# A minibinder against an actinomycete restriction endonuclease

The starting design is a 63-residue minibinder that lays its first strand along a strand of its target, a restriction endonuclease from Actinomycetes, and rests its second helix against a target helix.

Target sequence: MSQLAQQLLSHLESSMELITALHIHGAQSRAIQDTVGRLLEDRLGFGSEVVLAPQDGLVTRARPDFFFELGPGRGIVAEVERGGTTANNHDLKDLWKAHIAINAQHLFLVVPMALQSESGAVRERPYPKVVWRIGAFFGEPRREVDVLSVHVFGY

Starting design: MKILSSKFAFPISFNKDGKISVDKELLEKYIKKVRESSGSESEDALELLKEIKEIVEKLKKKQ

Predicted structure:
Amino acid sequence: MSQLAQQLLSHLESSMELITALHIHGAQSRAIQDTVGRLLEDRLGFGSEVVLAPQDGLVTRARPDFFFELGPGRGIVAEVERGGTTANNHDLKDLWKAHIAINAQHLFLVVPMALQSESGAVRERPYPKVVWRIGAFFGEPRREVDVLSVHVFGY
Amino acid sequence: MKILSSKFAFPISFNKDGKISVDKELLEKYIKKVRESSGSESEDALELLKEIKEIVEKLKKKQ
């Protein structure tokens, strides 16, 4: 599991010039998701558009962006975010997906380090916000989630 | 449009035991590297790294 996290970091670093060129204001989130998705699928072996466990209890299904099976009943959910990461609570919704998924115990959450306005100025820094918000669910007995680990990556 | 370099984007992880996994030495090295740079992109990167450091310290105090 930690080997996959280090591999993802290495691939993100190797692709950073491409990712940076795509990471501009104006709705290029599909291009970034495609680029990171190719790293997850082609380099790391994640599946895309996976529907987790049709019989996953109180919900009809969980549909993560990407999923890696570690073994029977064990897996990693991976999500790639851009706009709305904290403002629309996408980070917390991603944590909830991992929480309810019977076959997933780990989350790889890929979020922007910063977002730009039309002028190119930084308007938001999602990465530190996500770290704070996700961290609130670990080490706090009243906020326990059924998630063994979360790895937060920045681009 | 070089806001940040991924060279310091080492992942921060959380475990069910409430432990935060962070390479503090690496984070401090990135802060030093950014301080030795100039320009508005360097200022934004430094503010980001300082915010990350402060958040990690707050979270570790809760443990």

The binder's Ile12, Phe14 and Lys16 form backbone hydrogen bonds with the target's Val152, Val150 and Leu148, respectively. Alongside, the binder's Leu48, Ile52, Ile55 and Leu59 cover a largely nonpolar surface around the target's Pro128, Val131 and Trp132.

All structures and binding effects here are predictions from modelled interfaces, not measurements. Each mutant makes paired replacements in the best design so far, so neither replacement is judged alone.

## The strand and its neighbouring helix

Carrying phenylalanine 8 to glutamate and phenylalanine 10 to glutamine, the complex is predicted to be less stable than with the starting design. The old rings only graze the target, Phe8 at Met113 and Phe10 at Leu9 and Tyr127. The mutant cannot be placed reliably, but polar groups may suit these greasy surroundings poorly.

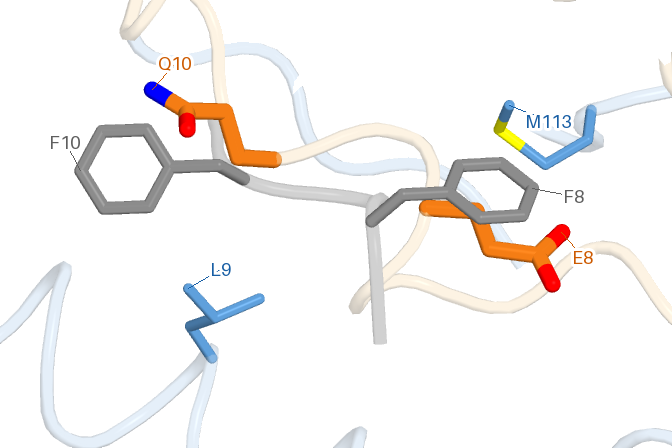
Phenylalanine 8 to glutamate and phenylalanine 10 to glutamine, with old side chains gray, new ones orange, and the target's Leu9 and Met113 blue. Dashes in these pictures mark polar contacts in a single prediction; the description keeps to bonds found in a majority of the models.

The mutant with isoleucine 3 to proline and isoleucine 55 to valine is a keeper, predicted to bind better. Binder position 3 trades the target's Gln116 for Thr20, while the smaller Val55 retains isoleucine's contacts with the target's Pro128, Val131 and Trp132. Proline may steady the loop, and valine may seat the helix more comfortably. Both replacements carry forward.

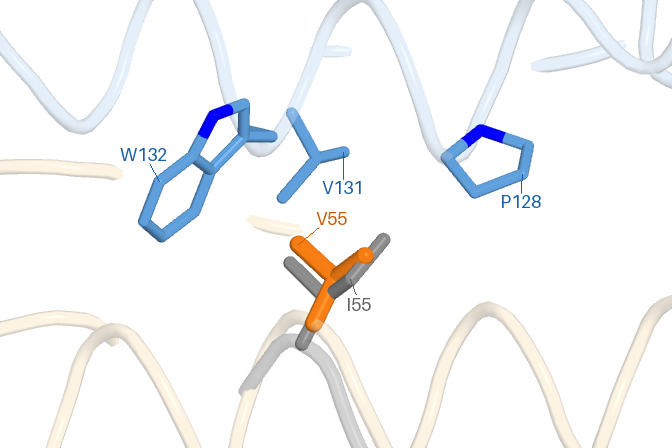
Isoleucine 55 to valine, with the target's Pro128, Val131 and Trp132.

With serine 37 to glutamate and aspartate 44 to glutamate, predicted recognition of the target is about equal to that of the best design so far. Binder position 37 makes no lasting contact either way. The longer Glu44 still touches the target's Val122 and adds a salt bridge to Arg125, perhaps worth little in competition with water. Neither is kept.

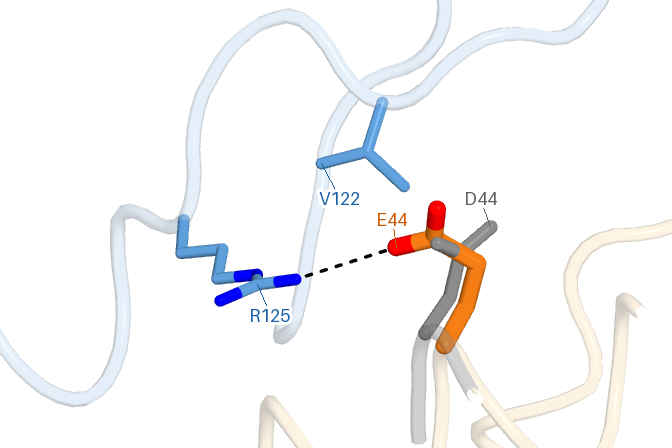
Aspartate 44 to glutamate, beside the target's Val122 and Arg125.

Changing alanine 9 to proline and leucine 48 to isoleucine is likely a wash. The binder's Pro9 extends alanine's contact with the target's Leu12 to Leu9, Glu13 and Met16. Its Ile48, branching nearer the backbone than leucine, keeps the target's Arg125 but loses Met113 and Pro128. Gain and loss may cancel, and the design stays unchanged.

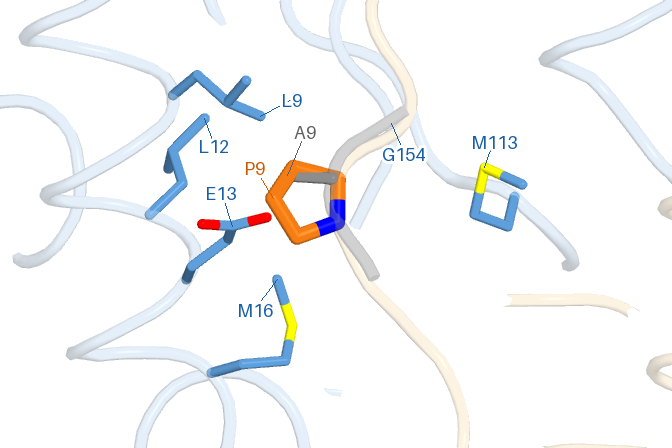
Alanine 9 to proline, with the target's Leu9, Leu12, Glu13 and Met16.

Carrying alanine 9 to glutamine and phenylalanine 14 to glutamine, the modelled complex appears far less stable than that of the best design so far. The binder's Phe14 had nestled among the target's Val131, Ile134, Gly135 and Phe138, and its Ala9 against the target's Leu12. No dependable arrangement emerges for the mutant; losing the ring from that hydrophobic pocket is a plausible cause.

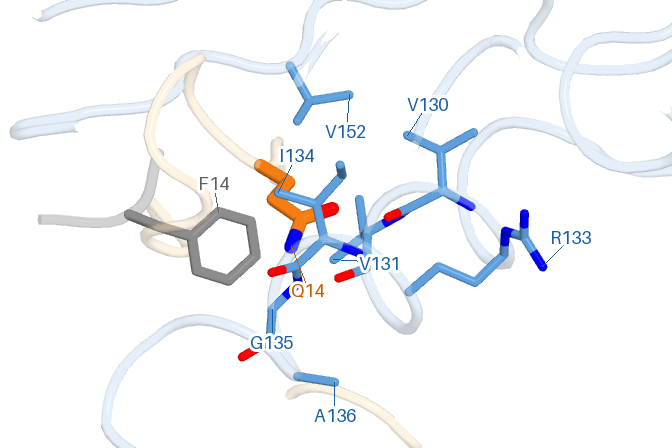
Phenylalanine 14 to glutamine, laid onto the earlier design's pose, near the target's Val131, Ile134 and Gly135.

The mutant with lysine 7 to leucine and valine 55 to methionine is one to drop, predicted to bind worse. The binder's Lys7 had leaned on the target's Met16, whereas leucine merely brushes Met113. Its Met55 keeps the target's Pro128 and Trp132 but loses Val131, suggesting that a long side chain fits less neatly here.

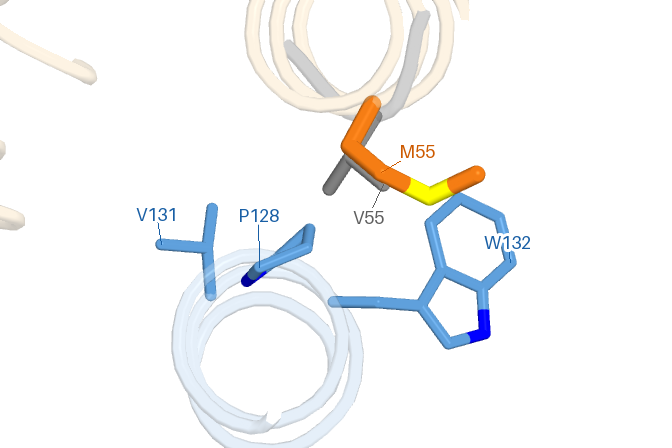
Valine 55 to methionine, with the target's Pro128, Val131 and Trp132.

With leucine 4 to isoleucine and isoleucine 12 to tyrosine, predicted recognition is far poorer. Beforehand, the binder's Leu4 touches the target's Gln116, and its Ile12 lies against the target's Tyr127 and Val131. The mutant's placement is uncertain, but a bulky tyrosine could crowd this site and disturb the strand pairing.

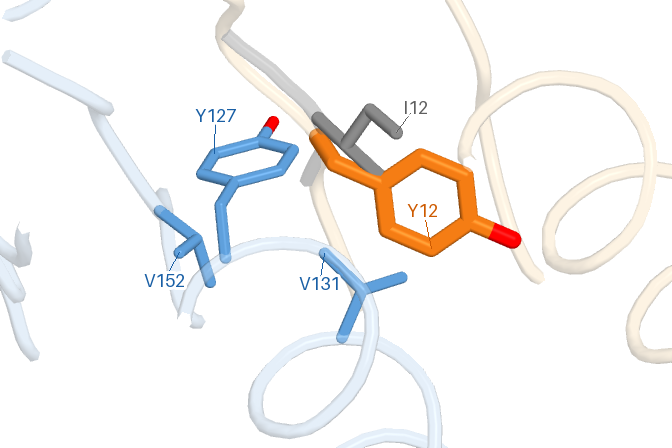
Isoleucine 12 to tyrosine, with the target's Tyr127, Val131 and Val152.

Changing leucine 26 to methionine and valine 55 to isoleucine is likely a setback. Both positions keep their target partners: Leu9 for the former, and Pro128, Val131 and Trp132 for the latter. Elsewhere, the binder's Glu51 loses a salt bridge to the target's Arg125, while its Gln63 reaches the target's Gly139. The extra bulk may shift the helix.

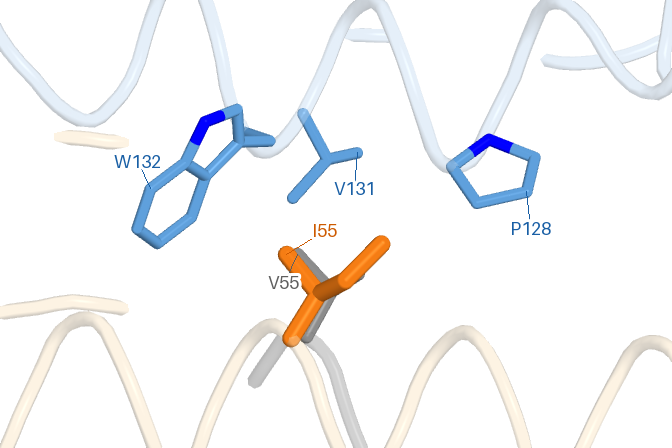
Valine 55 to isoleucine, with the target's Pro128, Val131 and Trp132.

Carrying phenylalanine 8 to methionine and valine 55 to phenylalanine, the complex is predicted to be far less stable. The binder's Phe8 had only skimmed the target's Met16, Met113 and Gly154. There is no trustworthy structure to inspect, though crowding at binder position 55 would agree with the other mutants that enlarge it.

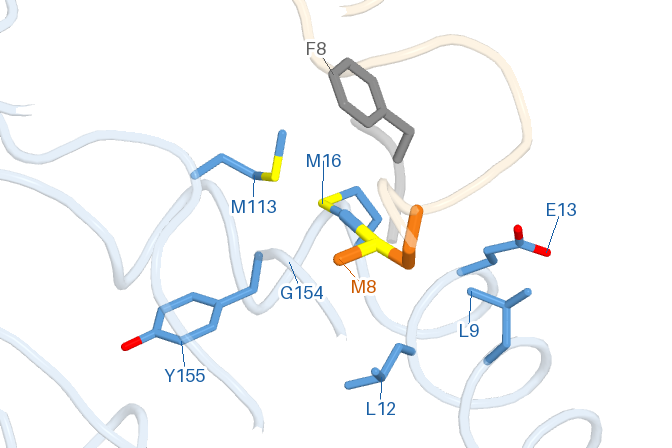
Phenylalanine 8 to methionine, near the target's Met16, Met113 and Gly154.

## The hydrophobic core and its charged rim

The mutant with phenylalanine 10 to leucine and asparagine 15 to aspartate is a keeper, expected to bind better. The binder's Leu10 retains a backbone hydrogen bond to the target's Tyr127 but gives up the ring's packing against Met113 and Tyr127. Its Asp15, like asparagine, hardly meets the target, although neighbouring Lys16 gains a salt bridge to the target's Glu144. The contacts at the replaced positions do not explain the gain. Both replacements carry forward.

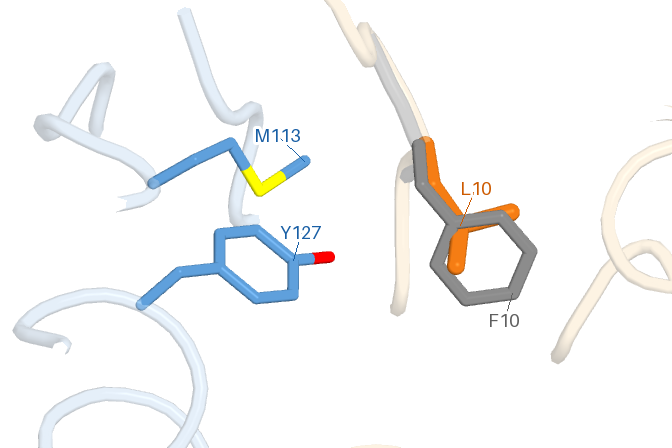
Phenylalanine 10 to leucine, beside the target's Met113 and Tyr127.

With isoleucine 12 to leucine and lysine 62 to alanine, predicted recognition is far poorer than in the best design so far. The binder's Leu12 holds on to the target's Val131 and Val152 but loses both the packing and the hydrogen bond with Tyr127. Its Ala62 gives up lysine's contact with the target's Trp132, along with a possible repulsion from Arg143. Since leucine and isoleucine are the same size, branching may matter at position 12.

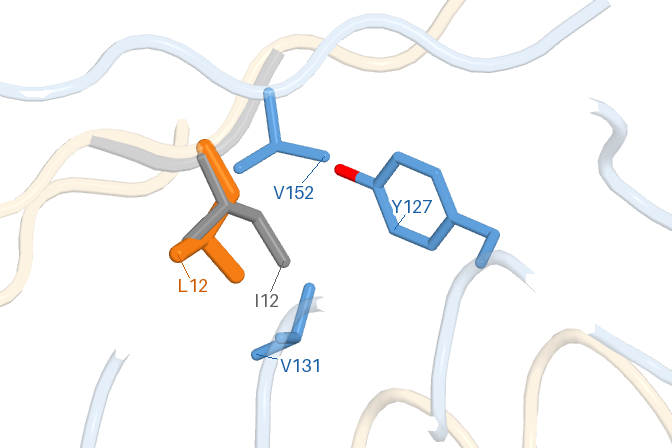
Isoleucine 12 to leucine, with the target's Tyr127, Val131 and Val152.

Changing glutamate 51 to lysine and lysine 58 to valine is likely a setback. The new residues still touch the target's Pro128 and Trp132, respectively. However, the salt bridge to the target's Arg125 disappears, and the binder's Asp44 leaves the target's Val122. Offering a positive charge to an arginine plausibly contributes.

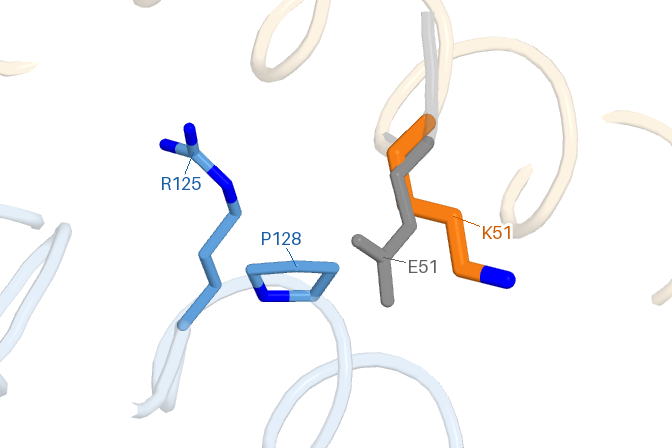
Glutamate 51 to lysine, beside the target's Arg125 and Pro128.

Carrying leucine 26 to phenylalanine and glutamate 51 to serine, the modelled complex appears less stable. The binder's Phe26 rests on the target's Leu9 and Glu13, which leucine scarcely reached. But serine cannot form the salt bridge to the target's Arg125, and contacts with its Val122 and Val145 also lapse. Removing the acid may be costly even without reversing the charge.

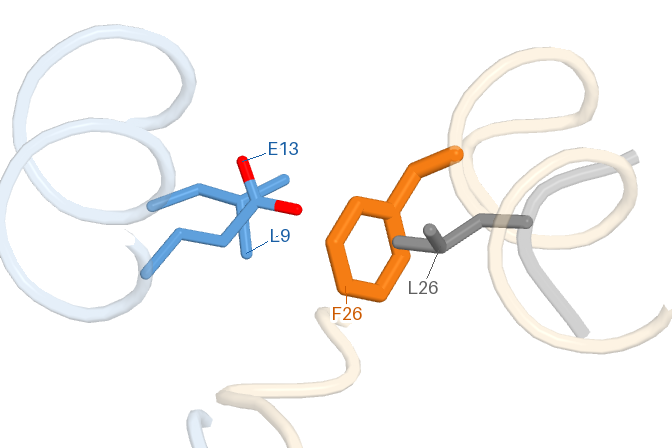
Leucine 26 to phenylalanine, with the target's Leu9 and Glu13.

## Along the paired strands

The mutant with leucine 10 to aspartate and glutamine 63 to phenylalanine is one to drop, predicted to bind far worse. The backbone hydrogen bond to the target's Tyr127 survives, the new ring meets its Phe138 and Gly139, and the binder's Lys62 gains a salt bridge to the target's Glu140. These contacts do not account for the loss; the cost may lie in putting aspartate's charge in nonpolar surroundings.

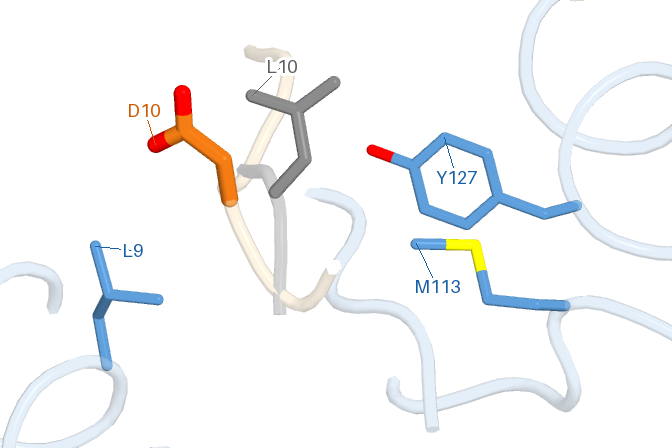
Leucine 10 to aspartate, with the target's Leu9, Met113 and Tyr127.

With leucine 10 to glutamine and leucine 48 to arginine, computed recognition is far poorer, and the binder finds no reliable position. Its Leu48 had sat against the target's Met113, Arg125 and Pro128, so arginine there could bring like charges together. Binder position 10 also turns polar again, and either change could be responsible.

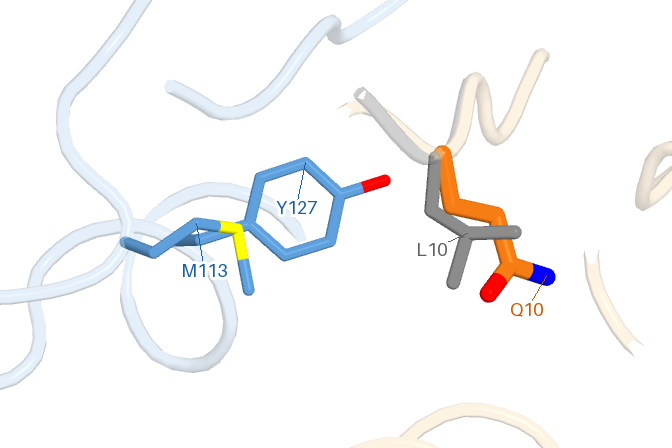
Leucine 10 to glutamine, beside the target's Met113 and Tyr127.

Changing alanine 9 to histidine and phenylalanine 14 to histidine is likely a setback. The binder's His9 touches the target's Leu12 and Glu13 and hydrogen-bonds to the backbone of Gly154. Its His14 keeps phenylalanine's partners and adds a hydrogen bond to the target's Val131 backbone. Yet the binder's Lys16 loses its links to the target's Glu144 and Val145, and the new bonds may not repay burying a more polar ring.

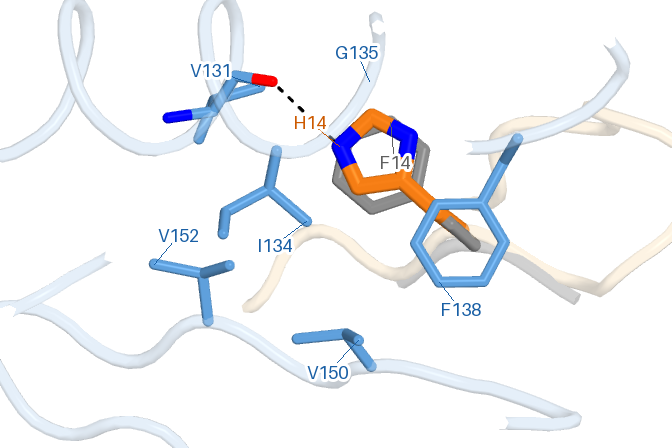
Phenylalanine 14 to histidine, among the target's Val131, Ile134, Gly135 and Phe138.

Carrying lysine 2 to proline and proline 11 to isoleucine, the complex is predicted to be more stable than that of the best design so far. The binder's Pro2 meets the target's Thr20, where lysine had no settled partner, and its Ile11 adds the target's His151 to contacts with Leu9 and Phe153. The backbone of the binder's Leu10 now bonds with the target's Gly154 instead of Tyr127, and its Ser13 hydrogen-bonds to the target's His151. Removing proline may let the strand pair more regularly. Both replacements carry forward.

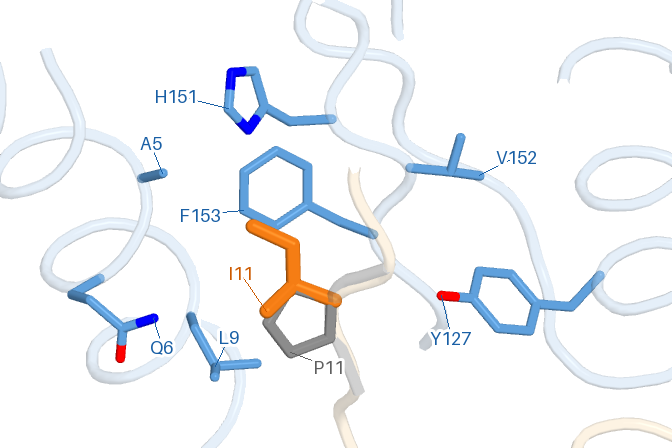
Proline 11 to isoleucine, near the target's Leu9, His151 and Phe153.

The mutant with isoleucine 11 to alanine and aspartate 15 to tryptophan brings no real gain or loss in predicted binding. The binder's Ala11 keeps the target's Leu9 and Phe153 but loses His151, while its Trp15 spreads over the target's Met1, Ser149 and His151. The changes may offset each other, or position 11 may chiefly need to avoid proline. Neither is kept.

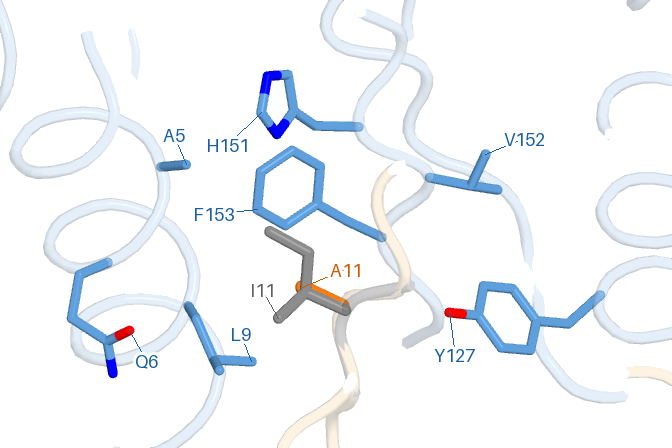
Isoleucine 11 to alanine, near the target's Leu9, His151 and Phe153.

## The interface as a whole

The best design overall carries Pro2, Pro3, Leu10, Ile11, Asp15 and Val55, and is predicted to bind far better than the starting design, through a confidently modelled interface.

Final design: MPPLSSKFALIISFDKDGKISVDKELLEKYIKKVRESSGSESEDALELLKEIKEVVEKLKKKQ

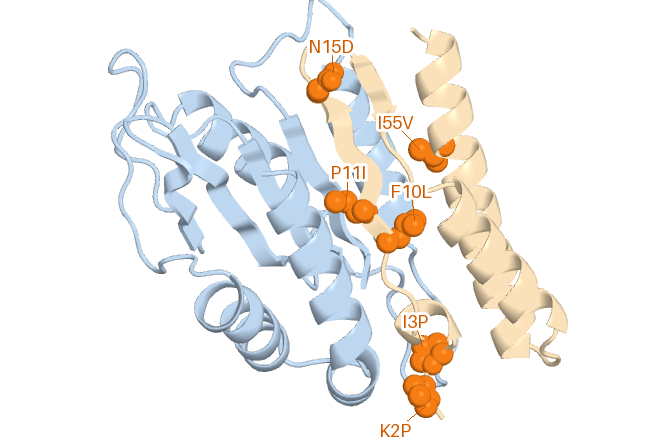
The whole final complex, with the target pale blue, the binder pale orange, and side chains that differ from the start as orange spheres.

The predictions favor a binder whose backbone pairs along the target's Leu148 to Gly154. On that binder strand they favor a nonpolar residue such as leucine at 10, isoleucine at 12 and phenylalanine at 14. Isoleucine suits position 11, although alanine does about as well when accompanied by tryptophan at 15.

On the binder's second helix, they favor leucine at 48, a compact valine at 55, and glutamate at 51 facing the target's Arg125. The binder's Ile52 and Leu59 complete this surface but are never varied.

With the caution that every replacement has a partner, the predictions argue against polar side chains at binder positions 10 and 14, a different shape at 12, arginine at 48, loss of the acid at 51 and extra bulk at 55. They favor preserving the fit of this core over adding contacts at its edges.